# Nanobody designs against FeoA

The target was the Fe2+ transport system protein FeoA from Azospirillaceae.

Target sequence: MKLSTLRRGQQARIHQINASDSLTRKLLEMGLEEGMDVTLLHEGPIARDPIAIRIAGDRVIALRRRDADAIHLSPLS

Starting nanobody, numbered sequentially: EVQLVESGGGLVQPGGSLRLSCAASGYTSSIYMMGWYRQAPGKGREFVAAIFIEGVTAYADSVKGRFTISRDNSKNTVYLQMNSLRAEDTAVYYCAANIRGNLGDMYWGQGTQVTVSS

Predicted starting complex, target first:
């Protein structure tokens, strides 16, 4: 499933970032990497955009929903 | 440029209270999120609390029930009310913000020291 479909409070693991080189670099600079656990904290009131996620339990970052479409998740098990 | 100015840090006894303030200025689009991180000596910076554009809040588990984040009517100043303080809350507390026009950058204040000691 995509990060853009995660519900508030739901947790999952980043499986794959399937994005252009420039978007991939931007996401890495923000500290977002494959294998991290993420929790959706918030969605903006207009068009559910942007979103805020908590990564690795120790940082909160914000993304546009369209950038979250490039991030594929796996369930925690 | 976005500027964040913290105030309200200090020395307090265990079980005591402090209120931190952070005033934001210089933003060119609306603030999406403001909040607080803290860094204890020898440790990494950790999330404490955030308030989002419409007023929804989020907290780290370690502070739930003890800390409250709030915002003034102008929405450019946030507060962190810290109650039931413990020695483990000793840290430099940083105000942080994202604006809607530049989500890739987190803006940071200079930090304010909070010390919980007998």
């Amino acid at each position: 499933m995509k990060l853009s479909t995660l519900r508030r409070g739901q947790q999952a693991r980043i499986h794959q970032i399937n994005a252009s080189d420039s978007l991939t670099r931007k996401l890495l600079e923000m500290g977002l990497e494959e294998g991290m656990d993420v929790t959706l904290l918030h969605e903006g009131p207009i068009a559910r955009d942007p979103i805020a996620i908590r990564i690795a339990g120790d940082r909160v970052i914000a993304l546009r929903r369209r950038d979250a479409d490039a991030i594929h998740l796996s369930p925690l098990s | 440029e976005v500027q964040l100015v913290e105030s309200g840090g200090g020395l307090v006894q265990p079980g005591g209270s402090l209120r931190l303030s952070c005033a934001a200025s210089g933003y060119t689009s609306s603030i999406y999120m403001m909040g607080w991180y803290r860094q204890a000596p020898g440790k990494g910076r950790e999330f404490v609390a955030a308030i989002f554009i419409e007023g929804v809040t989020a907290y780290a588990d370690s502070v739930k029930g003890r800390f409250t984040i709030s915002r003034d009517n102008s929405k450019n100043t946030v507060y962190l009310q810290m109650n039931s303080l413990r020695a483990e809350d000793t840290a430099v507390y940083y105000c942080a913000a994202n604006i809607r026009g530049n989500l890739g950058d987190m803006y940071w204040g200079q930090g304010t020291q909070v010390t919980v000691s007998s």

All structures and effects on binding reported here were computed rather than measured.

## Design 1: F52Y/E54Y

The predicted affinity of the F52Y/E54Y variant came out behind that of the parent sequence. In the parent's CDR2, Phe52 packed against target His42 and Ala52, and Glu54 hydrogen-bonded to His42. The variant had no reliable pose, so neither tyrosine's effect could be traced.

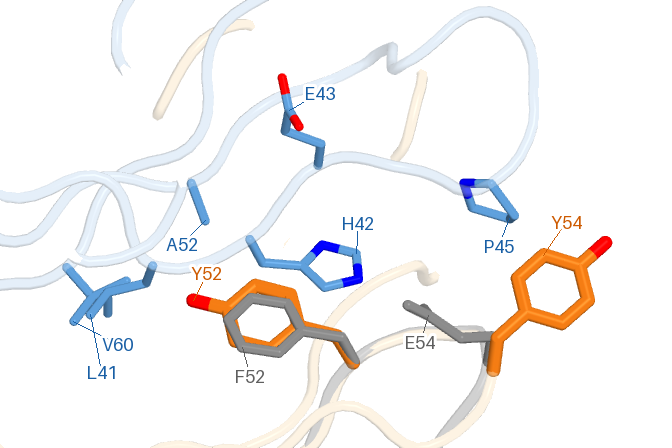
F52Y/E54Y overlaid on the parent pose near target His42 and Ala52, with old side chains gray, new ones orange and target residues blue. Throughout, dashed lines are the polar contacts of just the one model drawn; the description keeps to bonds found in a majority of the models.

## Design 2: F52L/I53L/V56T

There was reason to expect that F52L/I53L/V56T made binding much weaker. Binder Phe52 and Val56 had flanked target His42, while Ile53 met target Pro45. Losing an aromatic ring and adding a polar group may have loosened this packing, but the variant could not be placed confidently.

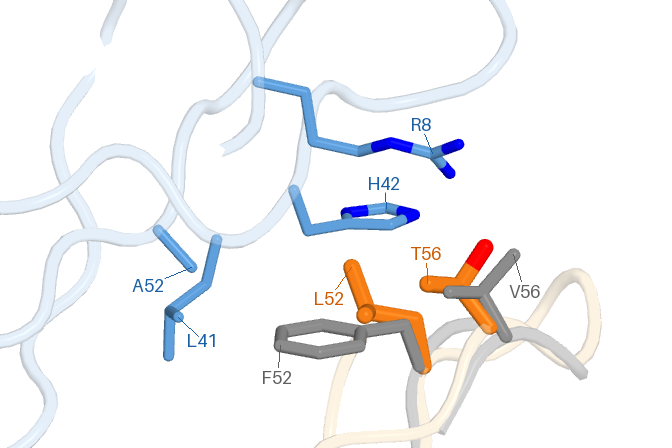
F52L and V56T overlaid on the parent pose near target Leu41, His42 and Ala52.

## Design 3: L103V/G104F

With L103V/G104F in place, the target was predicted to be engaged better than by the parent sequence. In CDR3, Val103 kept the contacts with target Pro50 and Ala62 and exchanged Arg64 for Leu63. Gly104 had only grazed target Met30, whereas Phe104 packed against Lys26 and Asp67, plausibly burying more surface. The pose shifted, and binder Tyr59 and Arg100 gained backbone hydrogen bonds to target Arg54 and Arg64, respectively. Both edits were carried forward.

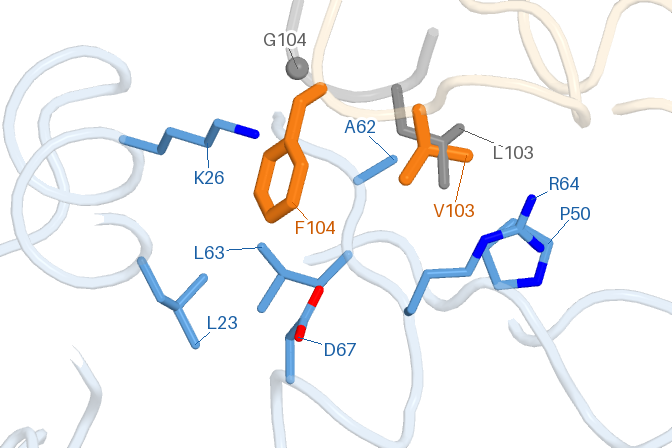
L103V/G104F with target Lys26, Pro50, Ala62, Leu63 and Asp67.

## Design 4: F52L/I53L/Y59W

The computed affinity of the F52L/I53L/Y59W variant fell far behind the parent's. The edits altered CDR2 residues contacting target His42, Ala52, Pro45 and Arg54, and no dependable pose emerged. The leucine pair shared with design 2 was a plausible cause, although never tested alone.

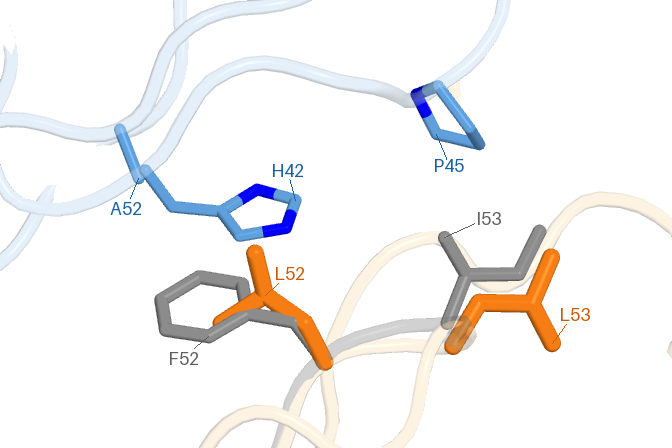
F52L and I53L overlaid on the parent pose near target His42, Pro45 and Ala52.

## Design 5: E54D/I99L/M106R

E54D/I99L/M106R was expected to strengthen binding. The shorter Asp54 preserved the hydrogen bond and packing with target His42. In CDR3, position 99 made no steady contact before or after, while Arg106 hydrogen-bonded to the backbone of target Val60, which methionine had scarcely reached. Binder Phe104 lost target Asp67. The new bond may have helped, but no edit was isolated, and all three were kept.

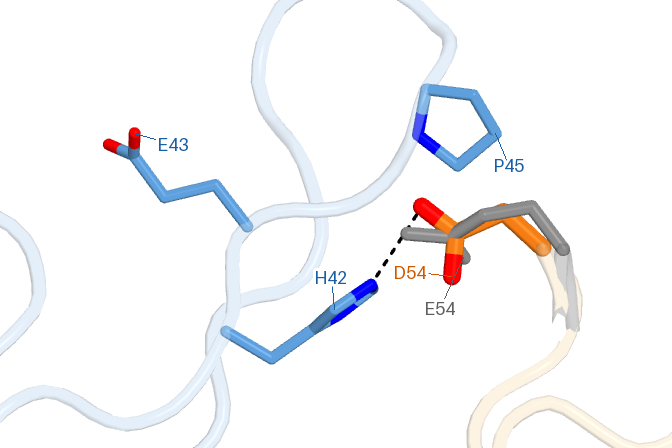
E54D with target His42, Glu43 and Pro45.

## Design 6: F52G/R100F

With F52G/R100F in place, modelled engagement was far worse than for the parent sequence. Glycine removed the ring that had lain against target His42 and Ala52, and CDR3 Arg100 had bonded to target Arg64 through its backbone. Without a trustworthy pose, the two effects remained unresolved.

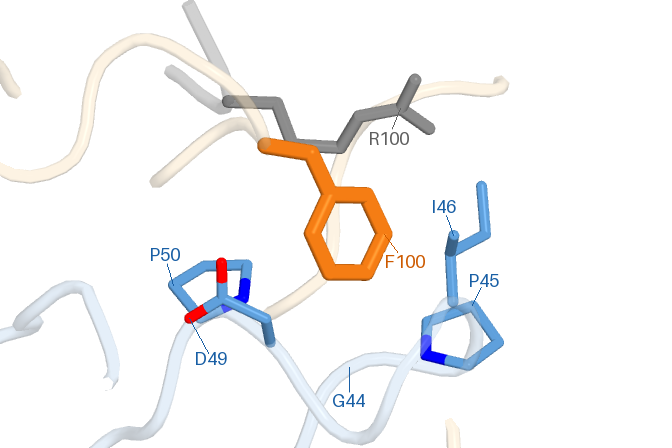
R100F with target Pro45, Ile46, Asp49 and Pro50.

## Design 7: Y32S/D54Y

The Y32S/D54Y variant came out far behind the parent in predicted affinity. CDR1 Tyr32 had hydrogen-bonded to target His42 and the Pro50 backbone, also packing against Ile51, Ala52 and Ala62. Serine was probably too short to span this surface, and binder Asp54, another partner of His42, was replaced simultaneously. The resulting pose was uncertain.

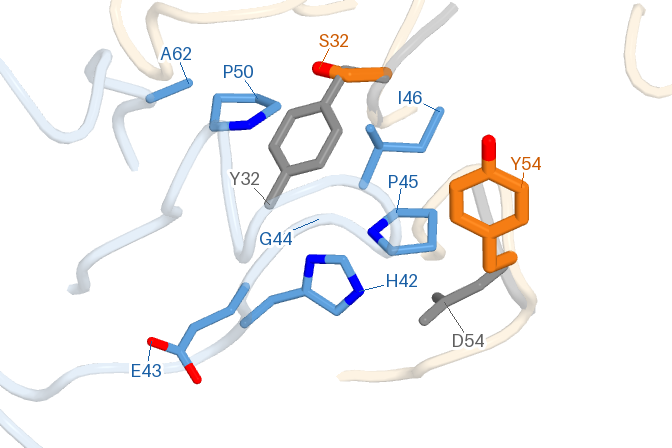
Y32S/D54Y overlaid on the parent pose near target His42, Pro50 and Ala62.

## Design 8: Y59F

There was reason to expect that Y59F made binding neither stronger nor weaker. Tyr59 in CDR2 by now had only marginal contact with target Arg54, and Phe59 made a backbone hydrogen bond to it. The hydroxyl thus appeared dispensable, but the parent was retained.

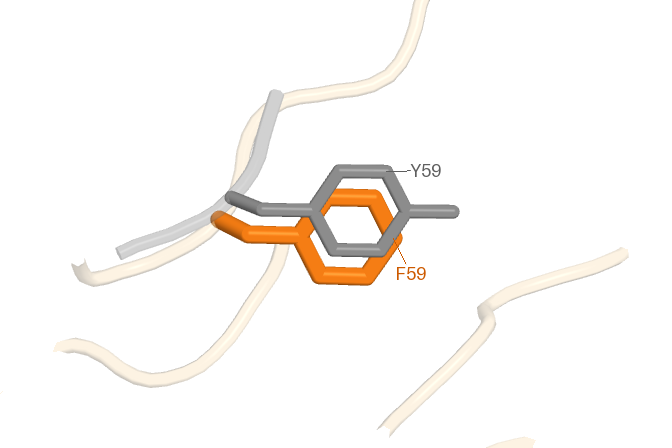
Y59F, with no target residue near enough to be drawn.

## Design 9: M34R/D54E/F104R

With M34R/D54E/F104R in place, the target was predicted to be engaged far less well, and no pose was convincing. CDR1 Met34 had lacked steady target contact, and glutamate at binder position 54 had been tolerated earlier. Phe104, however, had rested on target Leu23, Lys26 and Met30, where arginine would bring positive charge to hydrophobic surface beside a lysine. Arg34 might also have disturbed the nanobody core.

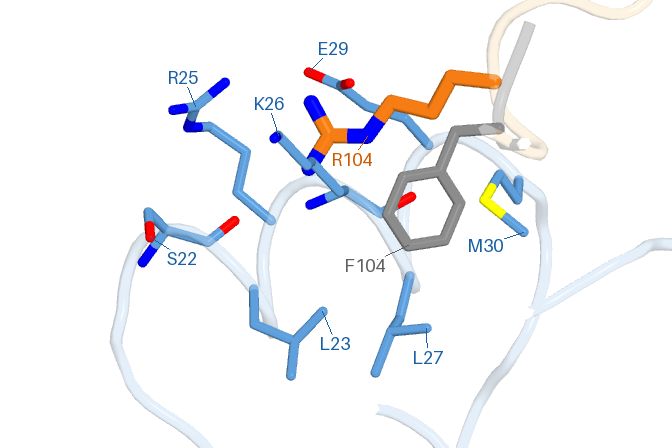
F104R overlaid on the parent pose near target Leu23, Lys26 and Met30.

## Design 10: N98I/R106M

The predicted affinity of the N98I/R106M variant came out ahead of the parent's. In CDR3, Ile98 packed against target Ala62, which asparagine had only brushed. Restoring Met106 gave up the hydrogen bond to target Val60. Binder Tyr32 also lost target Ile51 and its bond to Pro50, and binder Met33 drew away from Val60. Hydrophobic packing at Ala62 may have outweighed these losses, and both edits were retained.

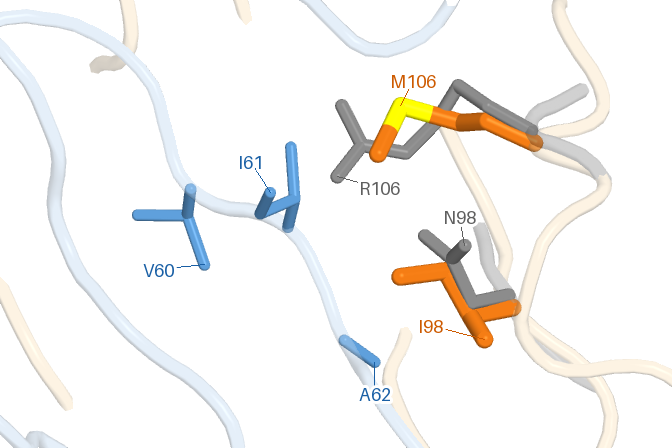
N98I/R106M with target Val60, Ile61 and Ala62.

## Design 11: Y32F/M33F/F52A

Y32F/M33F/F52A was expected to weaken binding greatly. The edits removed the Tyr32 hydroxyl, the likely partner of target His42, and the Phe52 ring beside it, while enlarging CDR1 Met33, which hardly touched target Val60. No reliable pose was available to distinguish these effects.

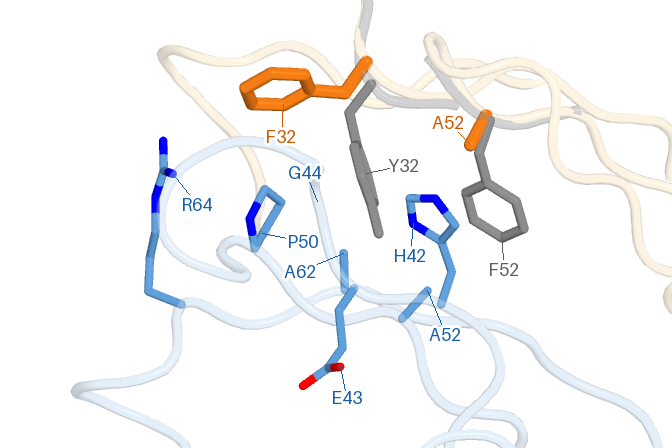
Y32F and F52A overlaid on the parent pose near target His42, Pro50 and Ala52.

## Design 12: R100L

With R100L in place, modelled engagement was better than for the parent sequence. Leu100 kept the backbone hydrogen bond to target Arg64 and added packing against Pro50. A nonpolar side chain plausibly suited the proline ring and avoided like charge near Arg64. Binder Phe104 regained target Asp67, while binder Tyr59 lost its bond to target Arg54. The edit was carried forward.

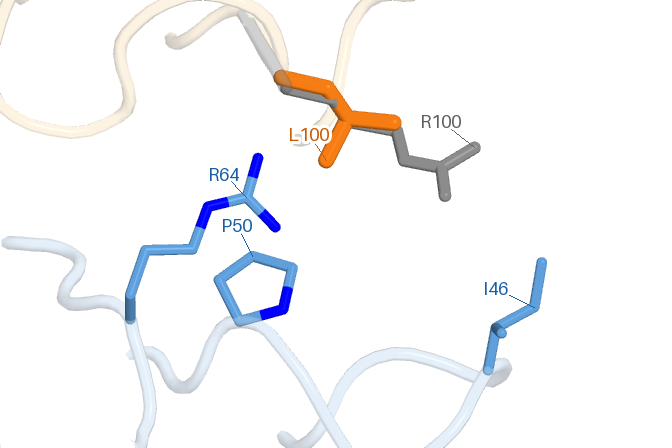
R100L with target Ile46, Pro50 and Arg64.

## Design 13: I98L

The computed affinity of the I98L variant came out far behind the parent's. Leu98 barely reached target Ala62, where isoleucine had packed, and binder Phe104 lost target Leu23 and Asp67. Branching close to the backbone may have both filled this space and supported the CDR3 conformation.

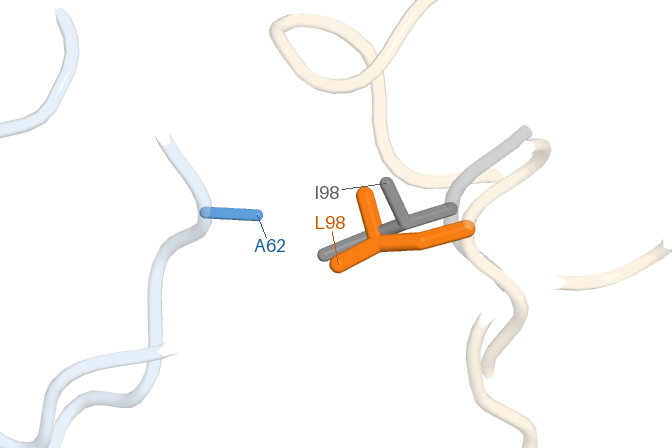
I98L with target Ala62.

## Design 14: Y32D/V56T/F104Y

There was reason to expect much weaker binding from Y32D/V56T/F104Y. Binder Tyr32 and Val56 had packed around target His42, and Phe104 against target Leu23, Lys26, Met30, Leu63 and Asp67. Each edit added polarity at a packed position, possibly making burial costlier, but the pose was too uncertain to tell.

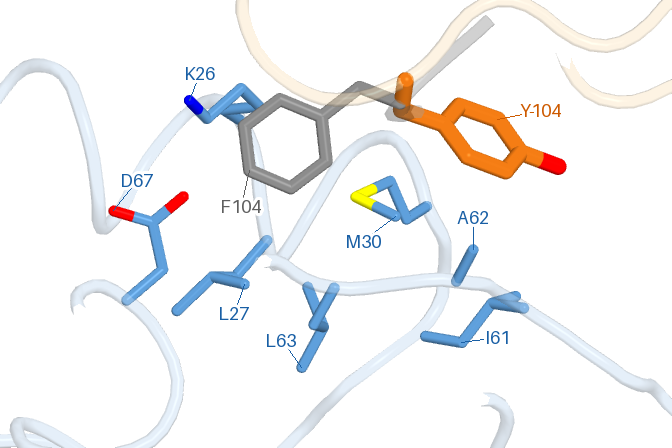
F104Y with target Lys26, Leu27, Met30, Leu63 and Asp67.

## Design 15: D54Y

With D54Y in place, the target was predicted to be engaged worse than by the parent sequence. Tyr54 packed against target Pro45 but gave up the hydrogen bond and packing with His42, and binder Phe104 lost target Asp67. The ring's new contact apparently could not replace the polar one. The edit was discarded.

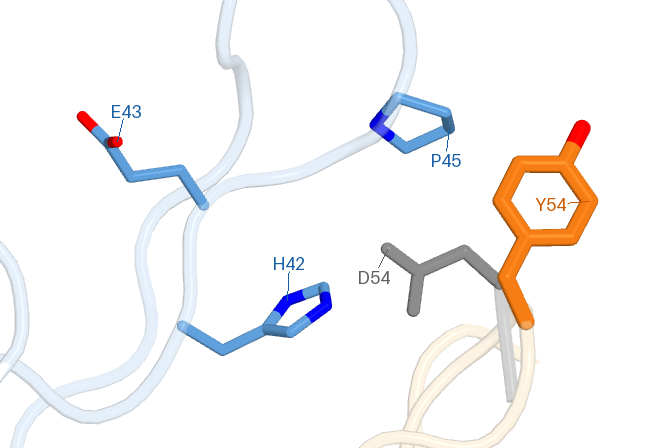
D54Y with target His42, Glu43 and Pro45.

## Design 16: D54N/V103L

The D54N/V103L variant came out far behind the parent in predicted affinity. Asn54 retained both interactions with target His42. Leu103 kept target Pro50, Ala62 and Arg64 but lost Leu63, and neighbouring Phe104 lost target Asp67. Either a poorer CDR3 fit or the missing charge beside His42 could have been responsible.

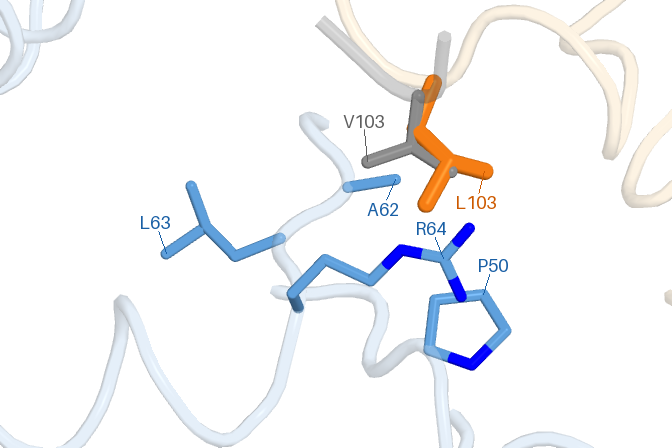
V103L with target Pro50, Ala62, Leu63 and Arg64.

## Design 17: F52G/V103T

F52G/V103T was expected to make binding much weaker. Glycine again removed the packing against target His42 and Ala52, while threonine introduced a hydroxyl where valine had met target Pro50, Ala62, Leu63 and Arg64. Both changes plausibly cost hydrophobic contact, although no pose could be assigned confidently.

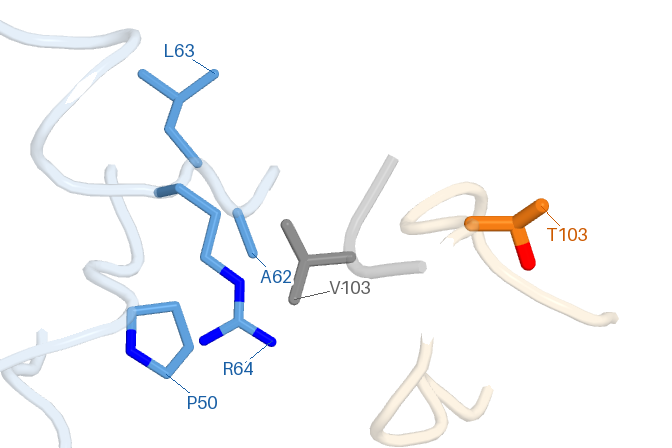
V103T overlaid on the parent pose near target Pro50, Ala62, Leu63 and Arg64.

## Final sequence and target preferences

Design 12 was the best overall, carrying E54D/N98I/I99L/R100L/L103V/G104F. Its interface was modelled confidently, and its predicted binding far exceeded that of the starting nanobody.

Final sequence: EVQLVESGGGLVQPGGSLRLSCAASGYTSSIYMMGWYRQAPGKGREFVAAIFIDGVTAYADSVKGRFTISRDNSKNTVYLQMNSLRAEDTAVYYCAAILLGNVFDMYWGQGTQVTVSS

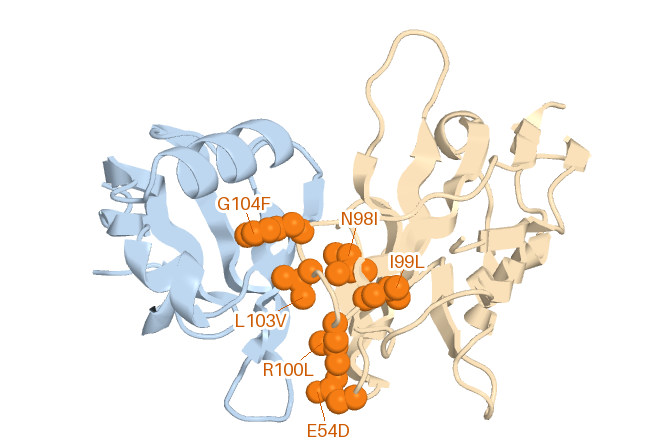
The final complex, with the target pale blue, the binder pale orange and side chains differing from the start shown as orange spheres.

Around target His42, the predictions favored aromatic Tyr32 and Phe52, a hydrogen-bonding acid such as Asp54, and nonpolar Val56, with Ile53 against target Pro45. Every design replacing binder Tyr32 or Phe52 lost its reliable pose, though always alongside other edits.

In CDR3, they favored hydrophobic residues of particular shapes: Ile98 against target Ala62, Leu100 against Pro50, Val103 across Pro50 and Ala62 to Arg64, and Phe104 against the helical surface of Leu23, Lys26 and Met30. Framework Tyr37 and Phe47 added hydrogen bonds to the backbone of target Val60 and Asp58, respectively. Binder Glu46 lay near the like-charged Asp58, a possible liability left untested.

Single edits argued against leucine at binder position 98 and tyrosine at 54. Combined edits suggested, less directly, avoiding polar or charged side chains at 103 and 104 and any loss of the aromatic rings around target His42.